# An antibody against the helical face of L7Ae

A lone phenylalanine, the only one in our target sequence, sits on a helix in a patch of leucines bordered by lysines and arginines. That patch is our site, on ribosomal protein L7Ae from Bacillaceae.

Here is the target: MGKYLNLIGLAYRARKVSLGEDSILQDIRSRKATLVLIANDASGNTRKRLTDKCNSYDIPYRIVGSRQELSHALGKEDRVAVSVKDEGFAKKLMQLIND

And here is the starting antibody Fv: VH: QVQLPESGPRLVKPSETLSLTCSVSGESITIENYLWTWIRQHPGKGLEWIGNINNSGRTNYSPSLKTRLTISIDTSKNQFYLRLNSATAADTAVYYCARGWNLGGKGIGAGEIIHVWGQGTTVTVSS VL: DIVMTQSPLSLPVTPGEPASISCRSSQSLDYGNGIDFLDWYLQKPGQSPQLLIYLNDIQKSGVPDRFSGSGSGTYFTLKISRVEAEDVGVYYCMQGLQSPFTFGQGTKVEIK

This is the structural model for those sequences.
């Protein structure tokens, strides 16, 4: 499992991650989201809704990994995106993804 | 936000039981993925982790104290407790309650990051 | 038990200058894939400890950028790029990987 995927799992256990499109959109609108991660194989509709909302609220996002990889890192099924609600985790995740 | 005041007797006689209460406020102790933790600091010395308990009552104890130690939780009162039997002068310390993130996955290895601390309460064990 | 050893134990500093504290563990703190369960705390005089840095190099929210952590495996360093008067106190490293969780002995930072 890649280093950034392992960190997502830890952030989730630390209660710094929201799952589910409605919760993620709410985090973006309230500016609680500090980073949104979207799977490479998310549907075109999901990707457009999330990226449009991130751009409107100036929330950084990354399109990385697959639904399978994100779901496995979270110990969940059918997860296409996450919002990260902590600046420390978000900064480290962006560093790891850019490496 | 969350606060963790400690309470209990400041003076304990040798051979008696040291008992402390941590009253959690600002959040429910029933929330998952937290560890409710006791830590102590002897006079002029460093920090010593004592043990923790999760919201379902599962405990993890320092081996050096395990035979005398009980940590318990009462979710209806939003409190968790420390009992240390057969107190000696060596148990004189500042006692902190704390909250940690429970990052130990299912199975191998408990992982804890302590991110909120109480104010501390001094307990002296003396005749 | 994993033994945590800090150096130095006493660190007199001049405000405006950098400071560095090391922490060595008797076993690797790598959780997996280079994530180290090593945390740094500051206990200011008369106060409870407060978390500064966790998982080696992640700053807790609200901690000034002058604090940074680095290292891996068994050797870790906390750096303060420009010490301020408010940074005095005792610094502790802690491993949170394996019970019993253990602290270093502390490094007392004080103004010369």
């Amino acid at each position: 499992m890649g280093k950034y995927l392992n960190l997502i799992g830890l952030a989730y256990r630390a209660r710094k991650v929201s799952l589910g499109e409605d919760s993620i959109l709410q985090d973006i609108r309230s500016r609680k989201a500090t980073l949104v991660l979207i799977a490479n194989d998310a549907s075109g509709n999901t990707r457009k809704r999330l990226t449009d909302k991130c751009n409107s609220y100036d929330i950084p996002y990354r399109i990385v990994g697959s639904r399978q990889e994100l779901s496995h890192a979270l110990g969940k099924e059918d997860r296409v995106a996450v919002s990260v609600k902590d600046e420390g985790f978000a900064k480290k995740l962006m560093q790891l993804i850019n490496d | 936000q969350v606060q963790l005041p400690e309470s209990g007797p400041r003076l304990v006689k040798p051979s008696e039981t040291l008992s402390l209460t941590c009253s959690v406020s600002g959040e429910s102790i029933t929330i998952e993925n937290y560890l409710w933790t006791w830590i102590r600091q002897h006079p002029g010395k460093g920090l010593e982790w004592i043990g923790n308990i999760n919201n379902s009552g599962r405990t993890n104890y320092s081996p050096s104290l395990k035979t005398r130690l009980t940590i318990s939780i009462d979710t209806s009162k939003n409190q968790f407790y420390l009992r240390l039997n057969s107190a000696t002068a060596a148990d004189t310390a500042v006692y902190y309650c704390a909250r940690g993130w429970n990052l130990g996955g299912k199975g191998i290895g408990a992982g804890e990051i302590i991110h909120v601390w109480g104010q501390g309460t001094t307990v002296t064990v003396s005749s | 038990d994993i033994v945590m050893t800090q150096s130095p134990l006493s660190l007199p500093v001049t405000p405006g200058e950098p400071a560095s504290i090391s922490c060595r563990s008797s076993q690797s703190l790598d959780y997996g894939n280079g994530i180290d369960f090593l945390d740094w705390y500051l206990q200011k005089p008369g106060q409870s400890p407060q978390l500064l840095i966790y998982l080696n190099d992640i700053q807790k929210s609200g901690v000034p950028d002058r604090f940074s952590g680095s290292g891996s495996g068994t050797y870790f360093t906390l750096k303060i790029s420009r010490v301020e008067a408010e940074d005095v106190g005792v610094y502790y490293c802690m491993q949170g990987l394996q019970s019993p969780f253990t602290f270093g002995q502390g490094t007392k930072v004080e103004i010369k």

HC and LC mark heavy- and light-chain residues, numbered sequentially along each chain; unmarked residues belong to the target. Every structure, and every verdict on whether binding rises, falls or holds, is computed rather than measured. We compare each variant with the baseline, the best design so far.

## The basic rim

We begin with HC Y34N, at a tyrosine resting against R15. The swap is predicted to be tolerated, and the baseline stays. Asparagine hydrogen-bonds to R15, but HC R99 now lies near that like charge and HC W101 loses its bond to the A14 backbone, so gains and losses may cancel.

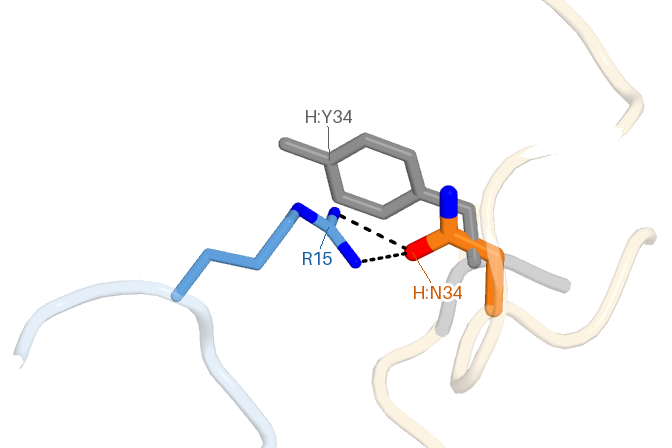
HC Y34N beside R15, with the old side chain gray, the new one orange and target residues blue. Dashes in these pictures mark polar contacts in a single prediction; the text goes by what most predictions agree on, which may be fewer bonds.

LC G34D replaces a CDR-L1 glycine that just grazes K3. It comes out about level in the prediction and is not kept. Aspartate forms a salt bridge with K3, perhaps too exposed to water to add much.

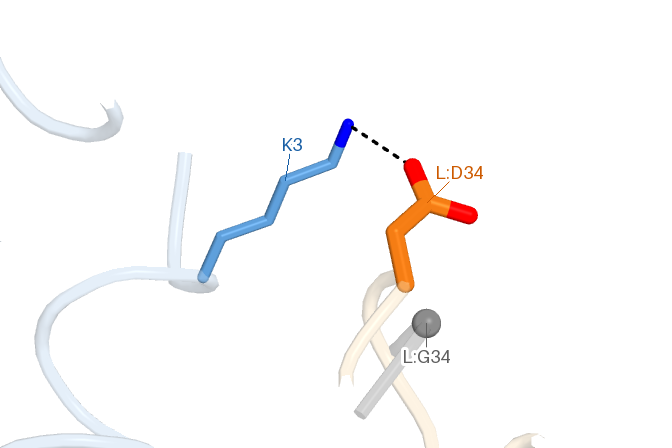
LC G34D beside K3.

Next door, LC N33K changes an asparagine that hydrogen-bonds to the M1 backbone and leans on K3. This variant comes out ahead in the prediction and becomes the baseline. Lysine lies against N6, while HC G104 gains a backbone bond to R13 and HC W101 loses its bond to A14. The benefit may come from the loops resettling.

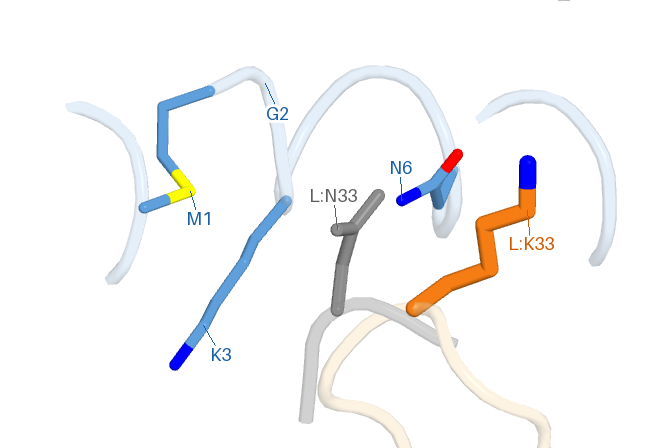
LC N33K with M1, G2, K3 and N6.

## Around F89 and the heavy-chain loops

LC I58W enlarges a CDR-L2 isoleucine nestled against L7, G88, F89 and K92. It is predicted to be severely damaging. The variant cannot be placed with confidence, so crowding is only a guess.

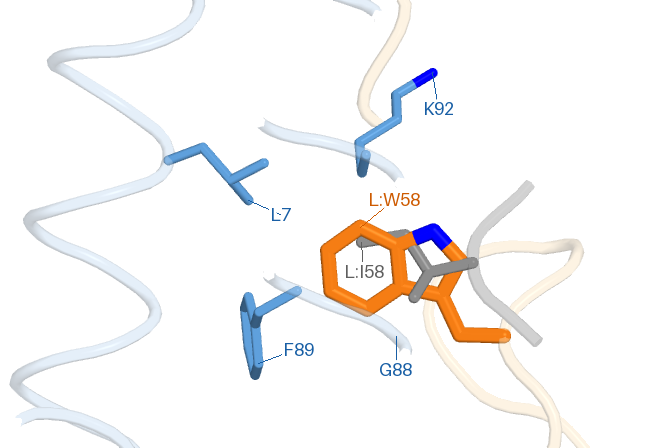
LC I58W with L7, G88, F89 and K92.

In CDR-H3, HC W101L replaces a tryptophan spanning A14, K16 and F89. The variant falls behind in the prediction. Leucine merely brushes A14, apparently lacking the ring's reach.

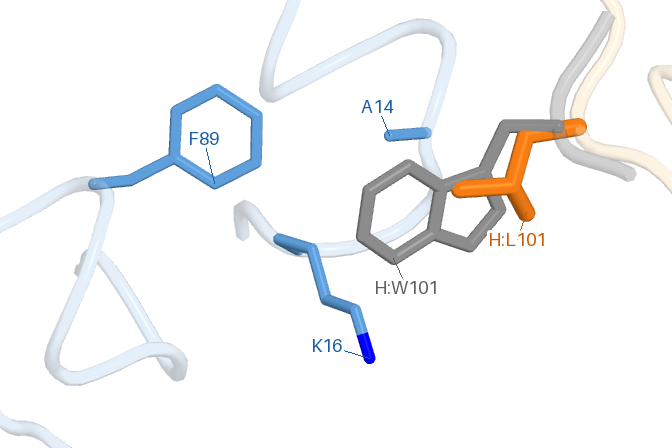
HC W101L with A14, K16 and F89.

Now take HC N33Q together with HC I108F. The asparagine lightly touches R13, and the isoleucine skims L10 and R13. The pair is predicted to be damaging. Glutamine meets R15 and phenylalanine meets R13, but HC Y34 leaves R15 and HC G104 loses its bond to R13. That may be a poor trade, though we cannot blame either swap alone.

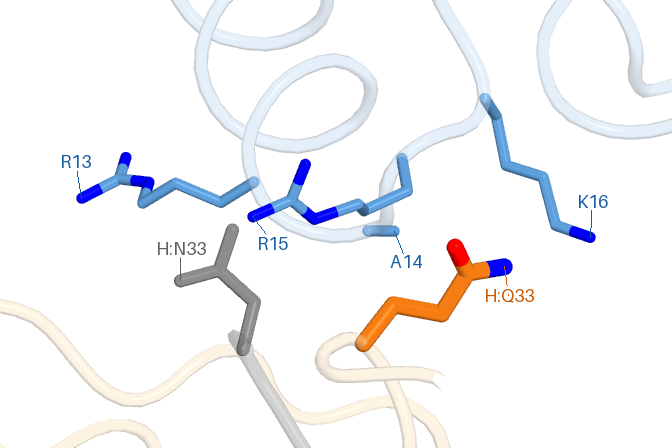
HC N33Q with R13, A14, R15 and K16.

LC I58E returns us to the isoleucine against L7, G88, F89 and K92. It comes out far behind in the prediction, with no reliable placement to inspect. Plausibly, a carboxylate suits this largely nonpolar spot poorly, even with K92 nearby.

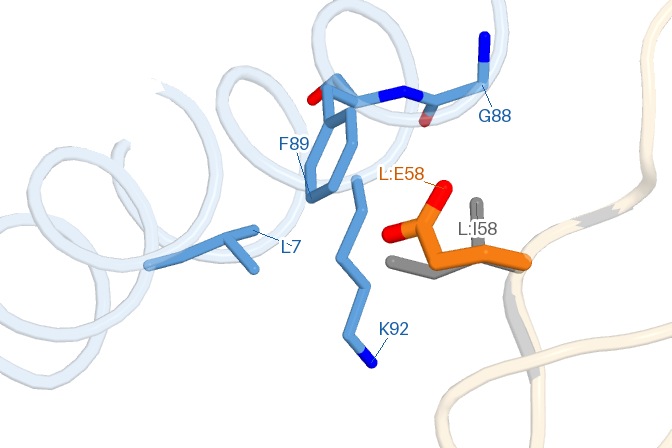
LC I58E laid onto the earlier design's pose, with L7, G88, F89 and K92.

## Where the light chain meets the helices

LC Y31D replaces a CDR-L1 tyrosine that, in this baseline, only skims L10. The swap is predicted to be advantageous and joins LC N33K in the baseline. Aspartate hydrogen-bonds to N6, although the bond from HC G104 to R13 goes. A short polar group with a partner seems more useful here than an underused ring.

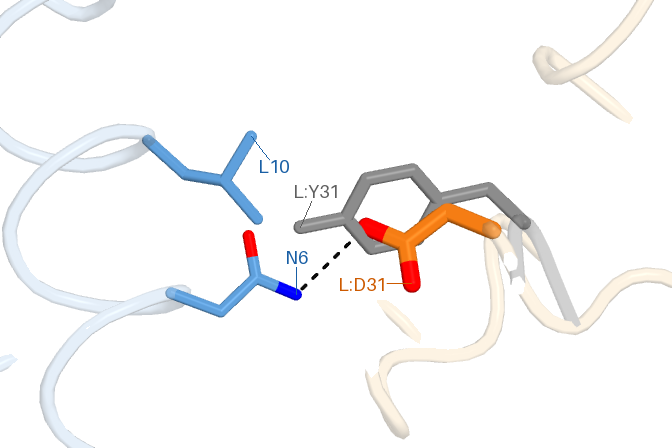
LC Y31D with N6 and L10.

LC L55Y changes a CDR-L2 leucine in faint contact with L7, L10 and F89. The prediction puts it far behind. Tyrosine presses against those same residues, yet HC L103 loses its packing on R13 and A14, and LC Y54 its hydrogen bond to D86. The added bulk probably props the surfaces apart.

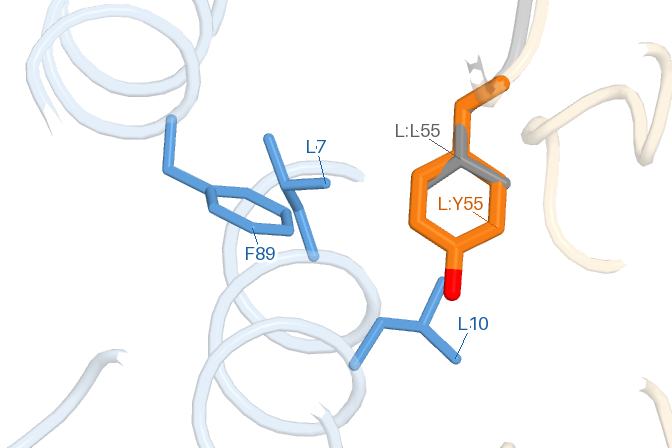
LC L55Y with L7, L10 and F89.

LC D57R reverses the charge of an aspartate that lies against K92 in a salt bridge. This is predicted to be very damaging. Arginine still touches K92, but attraction has presumably become repulsion.

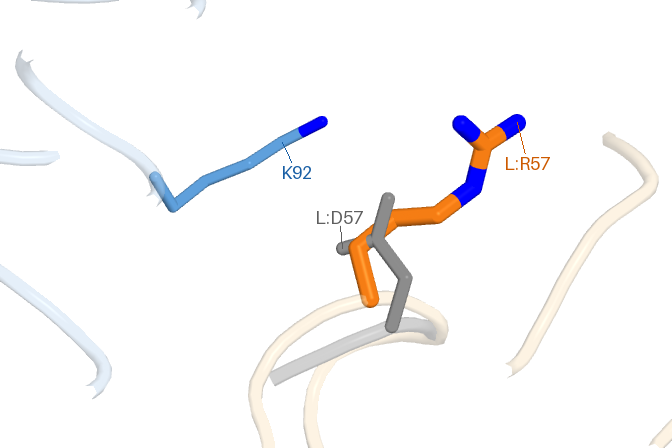
LC D57R beside K92.

LC G34L revisits the glycine, now grazing K3 and N6. It comes out behind in the prediction, even though leucine rests on K3 and bonds to it through its own backbone, and LC I35 also reaches K3. The contacts do not explain this. Since aspartate is tolerated in an earlier baseline, a greasy group on this polar rim may be the trouble.

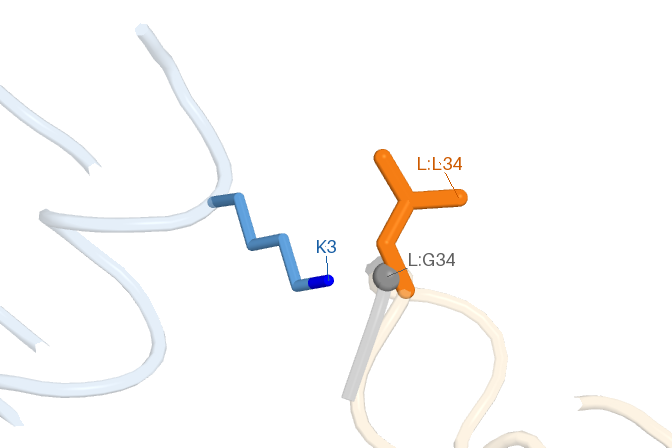
LC G34L beside K3.

HC W101F and LC I58T arrive together. Here the tryptophan covers A14 and K16 and hydrogen-bonds to the A14 backbone; the isoleucine covers G88, F89 and K92. The predicted damage is large. Phenylalanine keeps the packing without the bond, threonine retains only G88, and LC D57 loses its packing against K92. Either swap, or both, could be responsible.

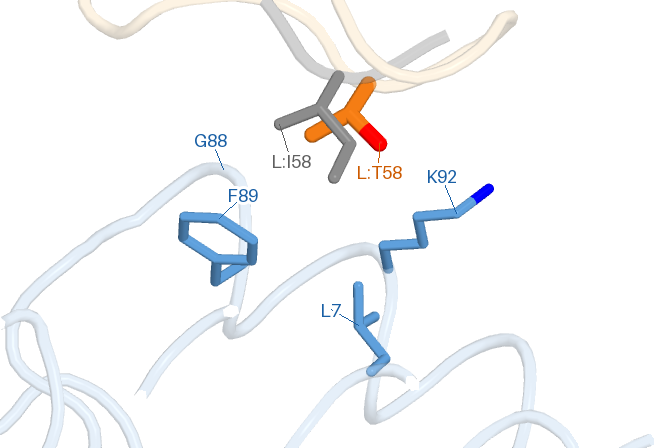
LC I58T with L7, G88, F89 and K92.

What about LC D57W, at the aspartate paired with K92? It lands far behind in the prediction. Tryptophan lies against the lysine but offers no salt bridge. Taken with the arginine variant, this suggests that the negative charge is what matters.

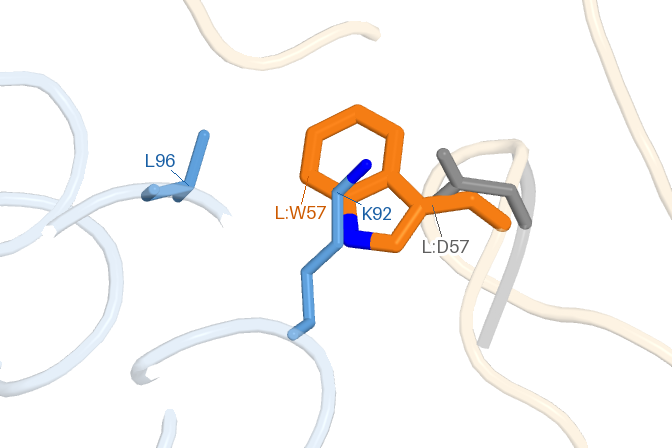
LC D57W with K92 and L96.

## The L10 patch and CDR-H3

HC L103F replaces a leucine that contacts L10, R13 and A14 and hydrogen-bonds through its backbone to R13. The swap is predicted to be tolerated, leaving the baseline unchanged. Phenylalanine covers the same residues, though the backbone bond disappears, as does the one from LC Y54 to D86. Its broader surface may compensate.

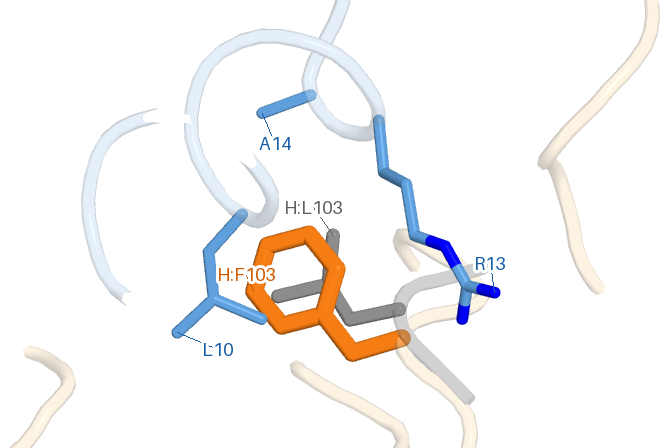
HC L103F with L10, R13 and A14.

LC I35L moves the branch point of a side chain seated on L7 and L10. The variant comes out behind in the prediction. Leucine keeps those neighbors and adds N6, while HC N33 settles on R13, so the contacts offer no explanation. Perhaps isoleucine's shape better supports the loop.

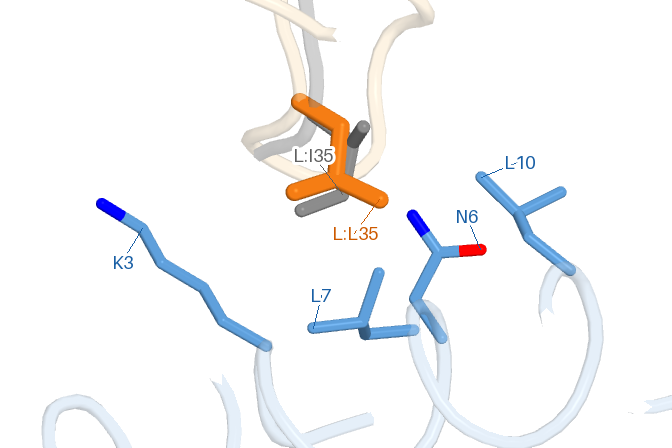
LC I35L with K3, N6, L7 and L10.

LC F37L exchanges a CDR-L1 ring that sits against L10. It is predicted to be strongly damaging. Leucine finds no lasting contact with the target, and HC L103 slips off A14, suggesting that the ring both reaches L10 and steadies its surroundings.

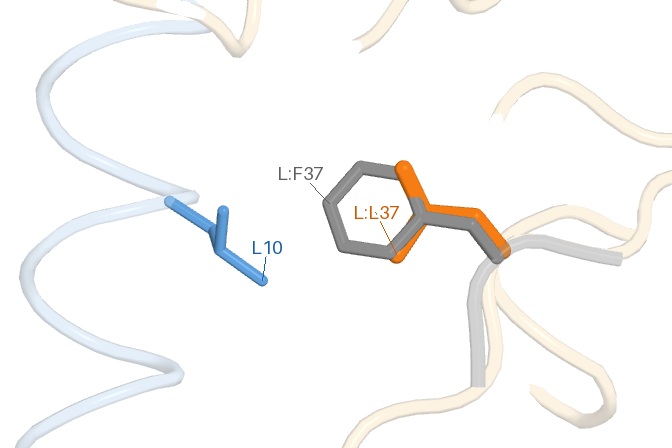
LC F37L beside L10.

HC G107N and HC I113V alter CDR-H3 residues that have no persistent contact with the target. Together they come out ahead in the prediction, and both enter the baseline. Neither new residue engages the target steadily, and HC L103 loses L10, so the contacts leave the gain unexplained. Loop shape may be involved, and we cannot credit either swap separately.

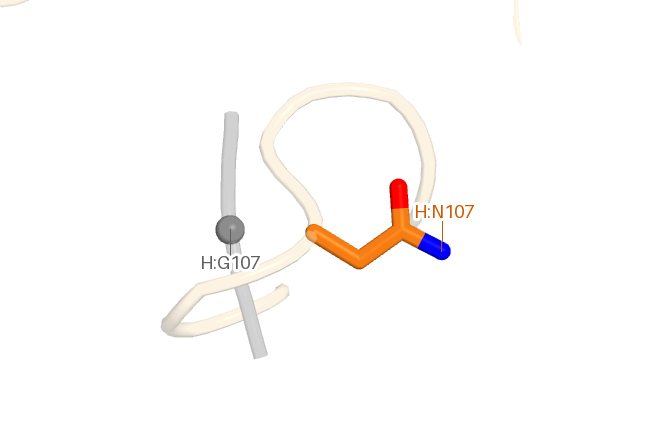
HC G107N, with no target residue near enough to draw.

## What this surface asks for

The best design carries LC N33K, LC Y31D, HC G107N and HC I113V. It comes out far ahead of the start in the prediction, with a confidently modelled interface.

Here is its sequence: VH: QVQLPESGPRLVKPSETLSLTCSVSGESITIENYLWTWIRQHPGKGLEWIGNINNSGRTNYSPSLKTRLTISIDTSKNQFYLRLNSATAADTAVYYCARGWNLGGKNIGAGEVIHVWGQGTTVTVSS VL: DIVMTQSPLSLPVTPGEPASISCRSSQSLDDGKGIDFLDWYLQKPGQSPQLLIYLNDIQKSGVPDRFSGSGSGTYFTLKISRVEAEDVGVYYCMQGLQSPFTFGQGTKVEIK

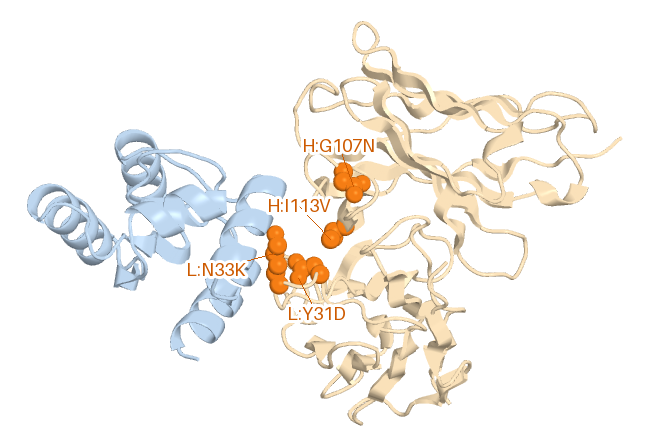
The whole final complex, with the target pale blue, the binder pale orange and side chains that differ from the start as orange spheres.

The predictions favor a closely fitted nonpolar center: isoleucine at LC 35 against L7 and L10, phenylalanine at LC 37 reaching L10, and leucine at LC 55 and isoleucine at LC 58 around F89. On the heavy chain, they favor tryptophan at HC 101 across A14 and K16, and accept leucine or phenylalanine at HC 103 against R13 and A14.

Around that center, they favor an acid at LC 57 facing K92, with aspartate at LC 31 and lysine at LC 33 beside N6. They argue against extra bulk at LC 55 or LC 58, an acid at LC 58, leucine at LC 34, and trading the rings at HC 101 or LC 37 for leucine. On this surface, an added contact is often no predicted gain, especially when established contacts give way to it.